The target was NirD, the small subunit of a Streptomyces nitrite reductase, possibly represented by a single domain: MNTTTSGAVLQLLLGEDWLPICDRSALIPGRGVAALLPDGRQAALFVDRGGRTYAIDNRDPYSGAQVLSRGLTGTRDGRAFVASPLLKQCFDLETGRCLDDDAVAVTVYASRLAH

The starting binder was a nanobody of 126 residues: DVQLVESGGGLVQAGGSLRVSCAASGRTLSTFVMGWFRQAPGKEREFVAAITWSTGITYYADSVKGRFTISRDSAKNTVYLQMNSLKPEDTAVYYCAAMYSLLPGGDRIVDNADYWGQGTQVTVSS

Structure prediction before any mutation:
Amino acid sequence: MNTTTSGAVLQLLLGEDWLPICDRSALIPGRGVAALLPDGRQAALFVDRGGRTYAIDNRDPYSGAQVLSRGLTGTRDGRAFVASPLLKQCFDLETGRCLDDDAVAVTVYASRLAH
Amino acid sequence: DVQLVESGGGLVQAGGSLRVSCAASGRTLSTFVMGWFRQAPGKEREFVAAITWSTGITYYADSVKGRFTISRDSAKNTVYLQMNSLKPEDTAVYYCAAMYSLLPGGDRIVDNADYWGQGTQVTVSS
Repeated sequence: MNTTTSGAVLQLLLGEDWLPICDRSALIPGRGVAALLPDGRQAALFVDRGGRTYAIDNRDPYSGAQVLSRGLTGTRDGRAFVASPLLKQCFDLETGRCLDDDAVAVTVYASRLAH
Repeated sequence: DVQLVESGGGLVQAGGSLRVSCAASGRTLSTFVMGWFRQAPGKEREFVAAITWSTGITYYADSVKGRFTISRDSAKNTVYLQMNSLKPEDTAVYYCAAMYSLLPGGDRIVDNADYWGQGTQVTVSS
């Protein structure tokens, strides 16, 4: 029996609703995806090589620009992060916290994969 | 389900204006980004404009910015695209879409969640 990713969808919890935001097949490790959401925010969506998905706000809090989906991803001490392409600050993909500045964080969207 | 019906297409001279409409029925639109896409013969469908239904935030392709305006009328459950300063390259079938999300470049992310109208032809003569 074959299992495919064609039916899997990344859902985000927006308000009280789990909304189908991105086909799992559109996520490739190392390539973030920006998504315009129904409330006007933008999410940056990622998958790591183990298949775990992440969703954070796309707005870089230092510049105000919607760019985190274009950042370089990596791991540090077992923590997945994205580095802003403009200002190089790193944000933990699980918690949204800046790795180099305890006072700064980005919003993390609750996410799940559903068929 | 959401049903979408476009109307208002037609033939217009270059430099002219036209408004196309998209009437929605079936359920509330509050969880959607509503959008207009267009497809010219021999080309791929391309993003034109979008509006978040609940918040009214708008997005435009660079090729139409300053010339086209997307809007909505919640009482009529209708999305509009006002097209001014039309050029022959705007000639296309214009499609209305209801989407849960949209890439900034206008590509759809979730095919099974998108709802589309049948399209309305806009032809701009020189």

The site centred on two stretches of target strand, around L19 to D23 and A34 to L36, and the loop carrying P38 and D39. The binder's CDR3 covered the largely hydrophobic strands and hydrogen bonded to their backbone, while CDR1 reached target L19 and P38, and CDR2 met target L36 and the loop. Residues are numbered sequentially along each chain, not by an antibody scheme, and all mutations were in the binder. Every structure and outcome here came from prediction, and none was measured.

The first candidate, S101A, was expected to bind less tightly than the starting design. In CDR3, S101 had rested against target I21 and hydrogen bonded to its backbone. Alanine kept the packing but lacked the hydroxyl for the bond. Binder T31, V33 and I109 also lost contacts while L103 gained some, so the missing bond was not necessarily the cause.

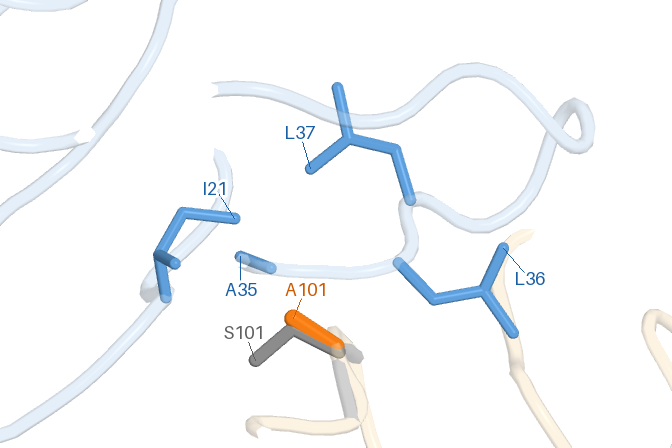
S101A is shown with the old side chain in gray, the new one in orange, and target I21, A35, L36 and L37 in blue. Dashes in these pictures mark polar contacts in a single prediction; the text counts only contacts that most of the models share.

The predicted interface for G105R was far worse than that of the starting design. This CDR3 glycine had made no steady contact with the target, and with arginine the binder could not be placed reliably, leaving no contacts to explain the result.

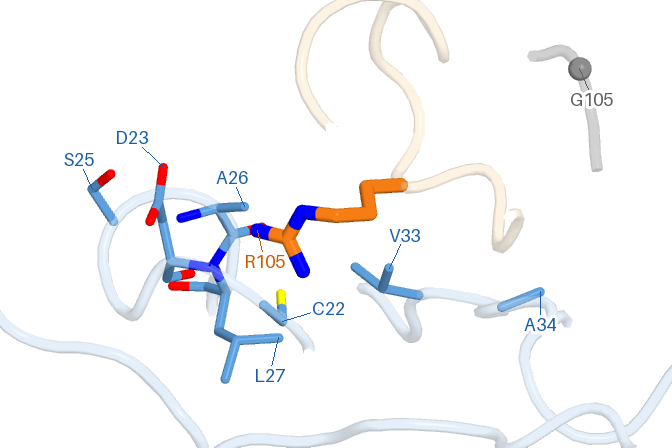
G105R is laid onto the earlier design's pose, near target residues including D23, A26, L27 and V33.

With T31N in place, the binder was predicted to bind far better, and this candidate became the running best. In CDR1, threonine had only packed against target L19. Asparagine kept that contact and added a hydrogen bond to target D17, probably because its amide could reach an acid that the shorter threonine could not.

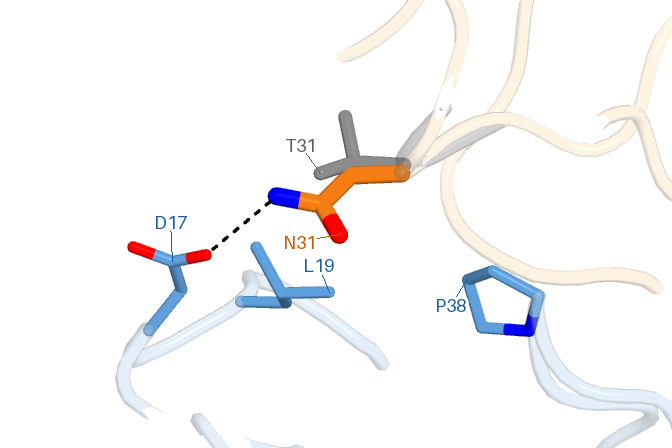
T31N is shown with target D17, L19 and P38.

The binder carrying G106D fell far short of the running best in modelled binding. Neither residue at this CDR3 position touched the target steadily. Elsewhere, binder Y59 left target L36, while T52 and L103 of the binder gained contacts. These changes did not explain the loss, though the loop may have needed glycine's flexibility.

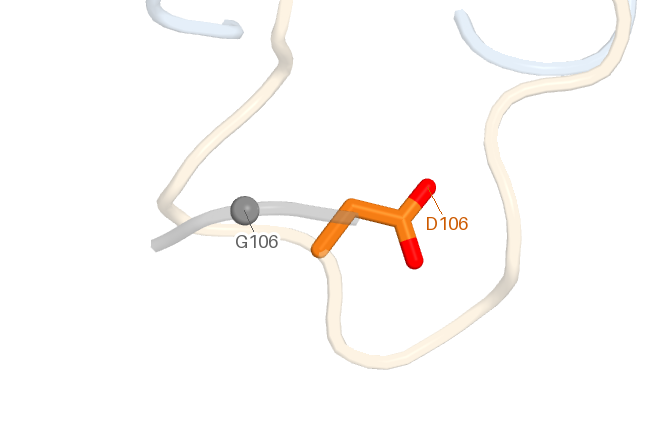
G106D is shown with the old binder laid onto the new pose and no target residue close enough to draw.

The G105R variant, now made alongside N31, was expected to bind less tightly than the running best. Where glycine had made no steady contact, arginine only grazed target A26, and binder L103 gained packing on target C22 and A35. The long side chain apparently found too little to hold in this setting.

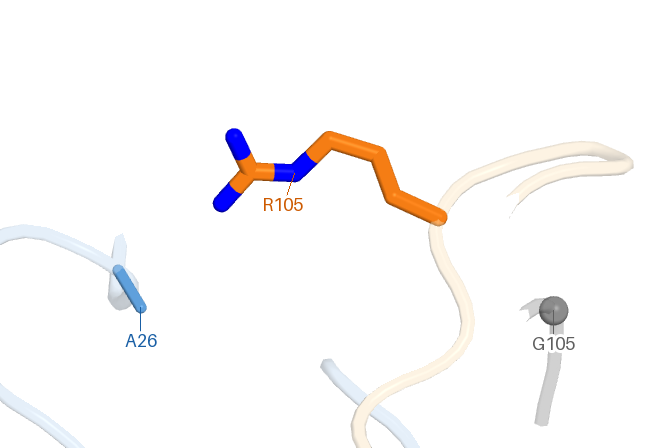
G105R is shown near target A26, with the old binder laid onto the new pose.

For N31L with D111K, the computed interface was far worse than that of the running best. Leucine touched target D17 but could not hydrogen bond to it, and the contact with target L19 disappeared. In CDR3, D111 had made a backbone hydrogen bond to target D23 despite their like charges, whereas lysine merely brushed target I21. Either mutation could have been responsible.

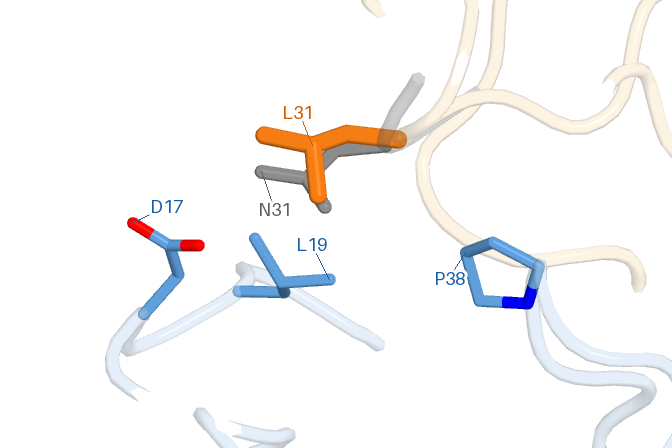
N31L is shown with target D17, L19 and P38.

With I57M in place, predicted binding was far worse. Both isoleucine and methionine at this CDR2 position lay against target G40, so the contacts offered no explanation. A stiffer, branched side chain may have fitted better against the backbone that a glycine leaves exposed.

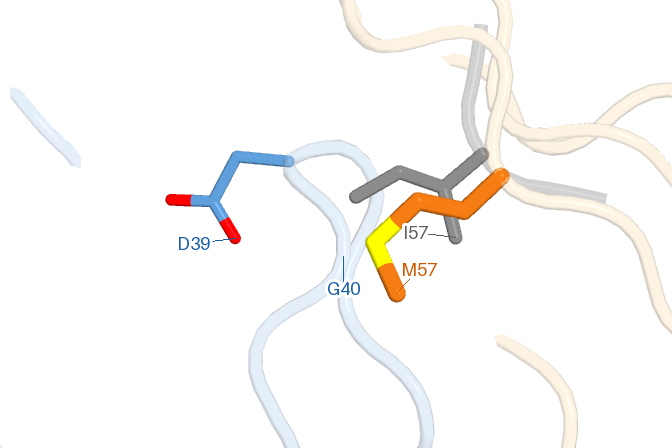
I57M is shown with target D39 and G40.

The candidate carrying V110H underperformed the running best in modelled binding. The CDR3 valine had packed against target I21 and C22, but histidine kept only the latter contact. A larger, more polar ring was probably a poorer match for this hydrophobic patch.

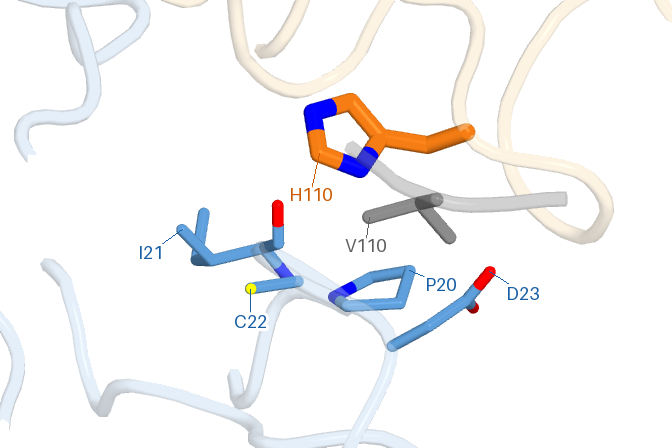
V110H is shown with target P20, I21, C22 and D23.

The variant combining N31D and T52S was expected to bind far less tightly than the running best. N31 had engaged target D17 and L19, and T52 in CDR2 had rested on target P38, but the new binder had no dependable placement. Aspartate might have repelled target D17, and serine lacked a methyl group for packing, but the two effects could not be separated.

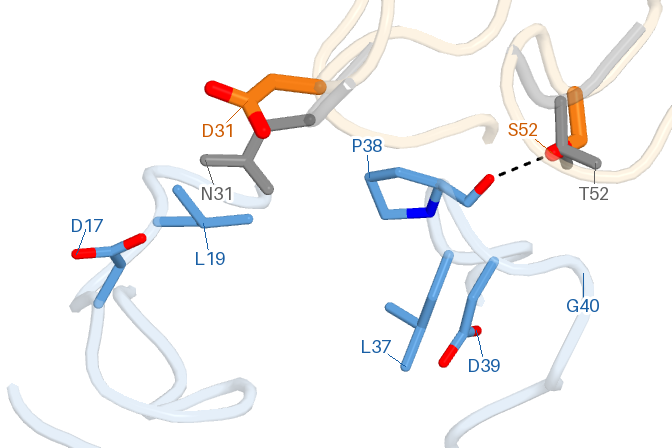
T52S and N31D are shown with target D17, L19 and L37 to G40.

The predicted interface for D111Y was far worse than that of the running best. Tyrosine removed the like charge beside target D23, but lost the backbone hydrogen bond and found no steady partner. Binder P104 also left target A34, although T52, S54 and L103 of the binder gained contacts. Relieving an apparent repulsion seemingly did not repay what was lost.

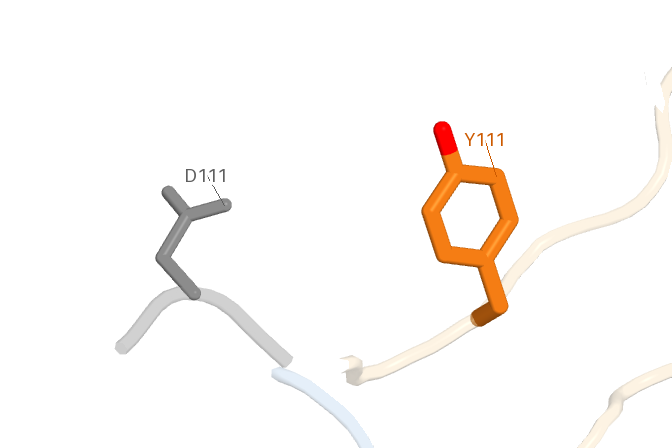
D111Y is shown with the old binder laid onto the new pose and no target residue close enough to draw.

With N31W and P104S in place, the binder was predicted to bind about as well as the running best, and neither mutation was kept. Tryptophan preserved the hydrogen bond to target D17 and spread over target L14, D17, L19 and P38. In CDR3, serine exchanged proline's packing on target A34 for a hydrogen bond between the two backbones. The pose also shifted, and the two mutations may have been neutral or may have offset each other.

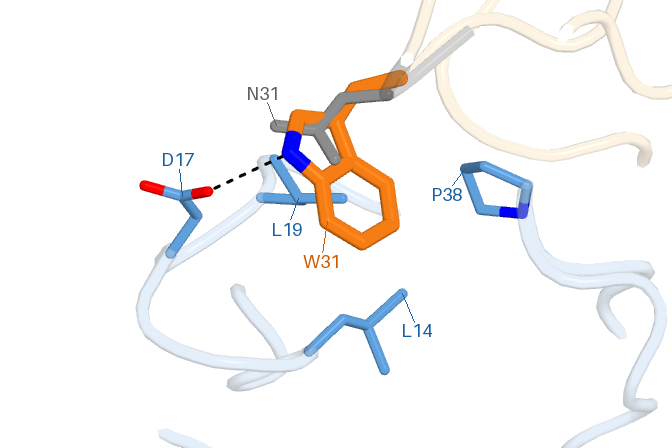
N31W is shown with target L14, D17, L19 and P38.

The binder carrying P104I outperformed the running best in predicted binding, so I104 was carried forward with N31. Proline had packed against target A34 but had no backbone NH to donate. Isoleucine both packed there and formed the backbone hydrogen bond, a pairing that serine had not achieved and that plausibly explained the gain. Binder T52 also replaced Y59 against target L36, binder S54 bonded to the backbone of target P38, and binder L103 reached target C22.

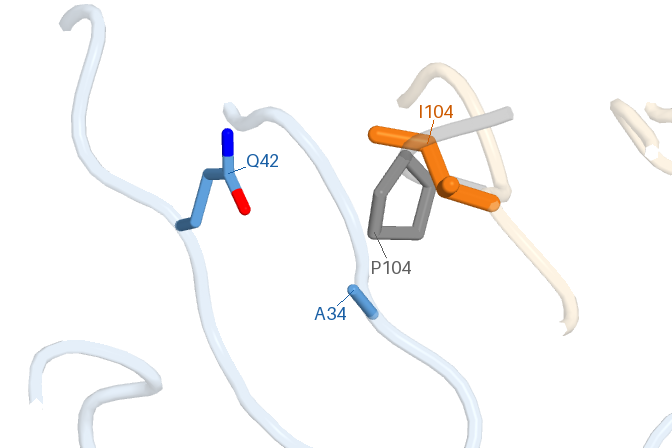
P104I is shown with target A34 and Q42, with the old binder laid onto the new pose.

The variant combining S101A and G105R was expected to bind more tightly, and it became the running best. Alanine again gave up the hydrogen bond to target I21 while keeping the packing, and binder I104 kept its bond to target A34 but lost its packing there. Unlike glycine, R105 bonded to the backbone of target A26 and lay along target I28 and V33, despite the nearby positive charge of target R31. Each mutation had been unfavorable earlier, which suggested that I104 had changed what the loop could accommodate.

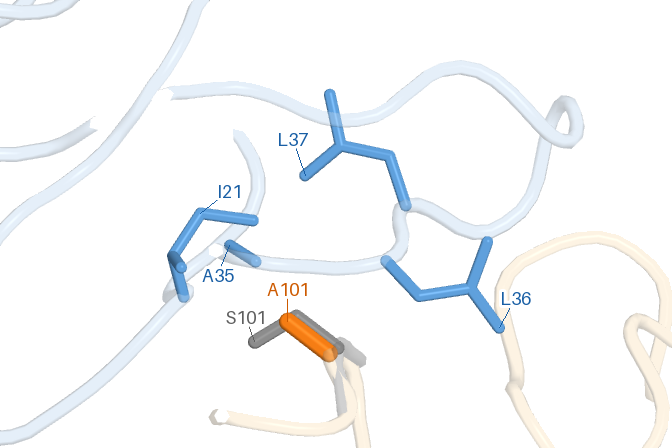
S101A is shown with target I21, A35, L36 and L37.

The computed interface for the reversion A101S was about equal to that of the running best, so A101 stayed. Serine restored the hydrogen bond to the backbone of target I21 with no evident benefit. This comparison isolated position 101 and pointed to R105 as the source of the preceding gain.

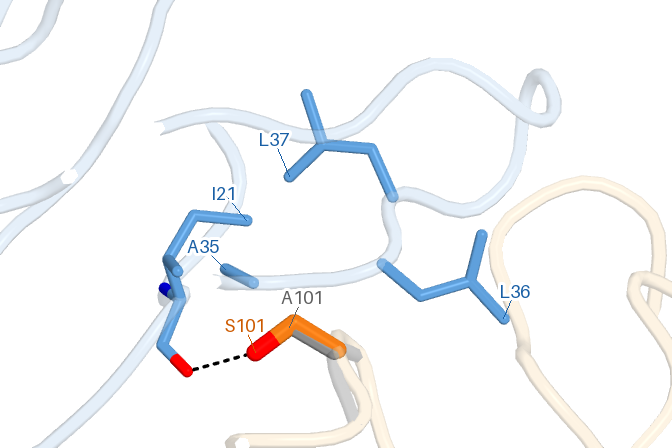
A101S is shown with target I21, A35, L36 and L37.

With L102F in place, predicted binding was far worse. Both residues at this CDR3 position packed against target L36 and paired with its backbone, so the contacts did not account for the drop. The rigid aromatic ring may have been too bulky for the middle of the interface.

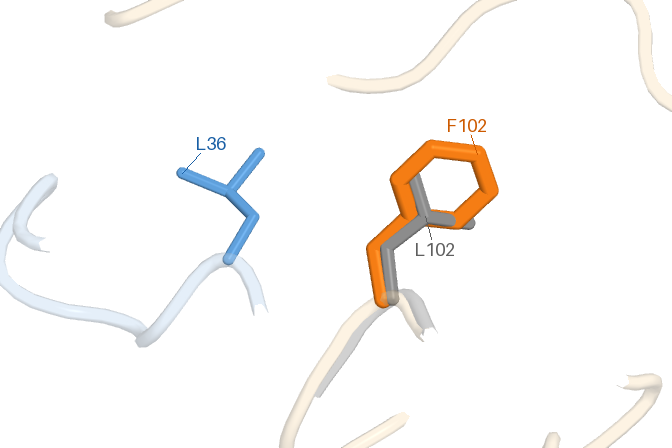
L102F is shown with target L36.

The candidate carrying A101S and I104L fell behind the running best in modelled binding. Serine regained its bond to target I21, and leucine kept the backbone bond to target A34. However, binder T52, S54 and R105 lost contacts with target L36, P38 and I28, respectively. Since A101S alone had been neutral, I104L was the likelier cause, perhaps because isoleucine's branching close to the backbone helped set the loop's shape.

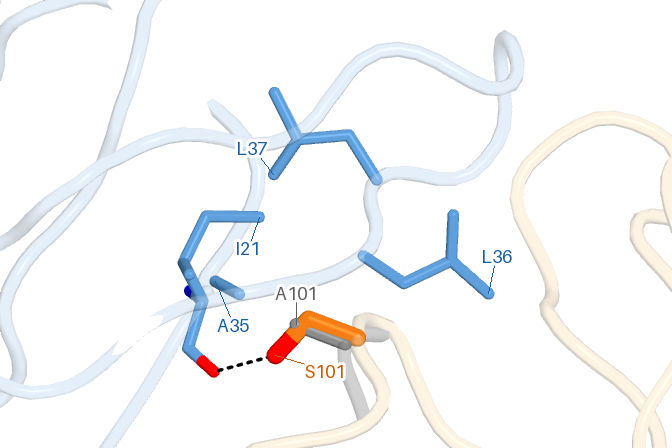
A101S is shown beside target I21 and A35 to L37.

The F32D variant was expected to bind less tightly than the running best. Both side chains at this CDR1 position only skimmed target P38. Binder S54 lost its bond to that residue's backbone, while binder G106 gained a backbone bond to target R70. The effect was probably indirect, with phenylalanine perhaps supporting the binder's own loops.

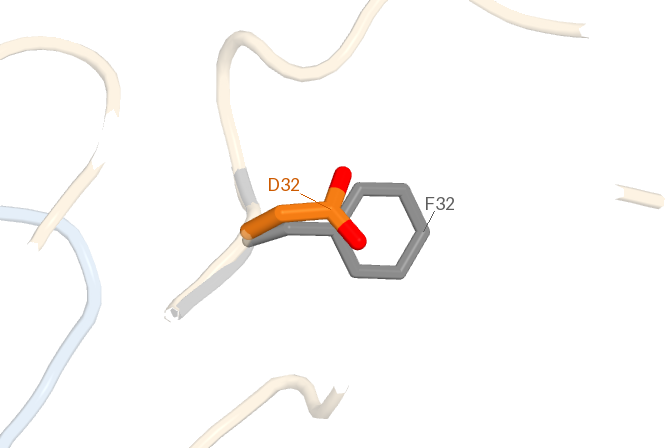
F32D is shown with no target residue close enough to draw.

The best design overall carried T31N, S101A, P104I and G105R, had a confidently modelled interface, and was predicted to bind far better than the start: DVQLVESGGGLVQAGGSLRVSCAASGRTLSNFVMGWFRQAPGKEREFVAAITWSTGITYYADSVKGRFTISRDSAKNTVYLQMNSLKPEDTAVYYCAAMYALLIRGDRIVDNADYWGQGTQVTVSS

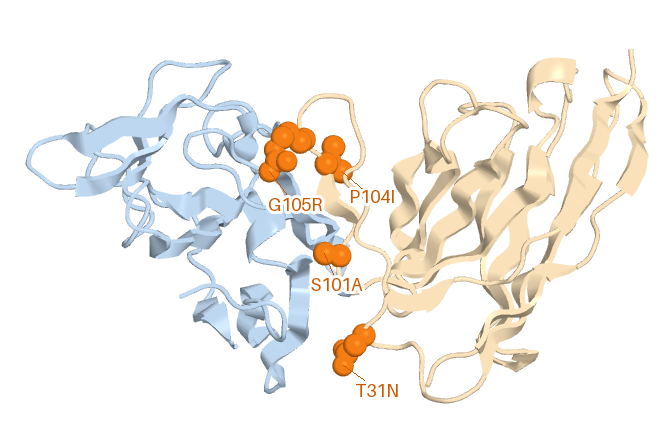
The final complex is shown with the target in pale blue, the binder in pale orange, and the side chains that differ from the start as orange spheres.

Against this target, the predictions favored a CDR3 that paired with exposed strand backbone and covered the hydrophobic side chains beside it. In the final model, binder L102 and I104 bonded to the backbones of target L36 and A34, while binder Y100, A101, L103 and N112 covered target L19 to C22. Leucine was preferred to phenylalanine at 102, and isoleucine to proline and probably leucine at 104. Arginine at 105, reaching target A26, I28 and V33, was favored only once I104 was present, and with both in place either alanine or serine served at 101. Around this core, the predictions favored isoleucine at 57 against target G40 and asparagine at 31 against target L19, although the latter's bond to target D17 was not among the final contacts.

The predictions disfavored aspartate at binder positions 32 and 106, methionine at 57, histidine in place of V110 and tyrosine in place of D111. Several of these losses arose where the binder hardly met the target or where its contacts seemed unchanged, suggesting that the favored binder needed to preserve the shape of its loops as well as its direct contacts.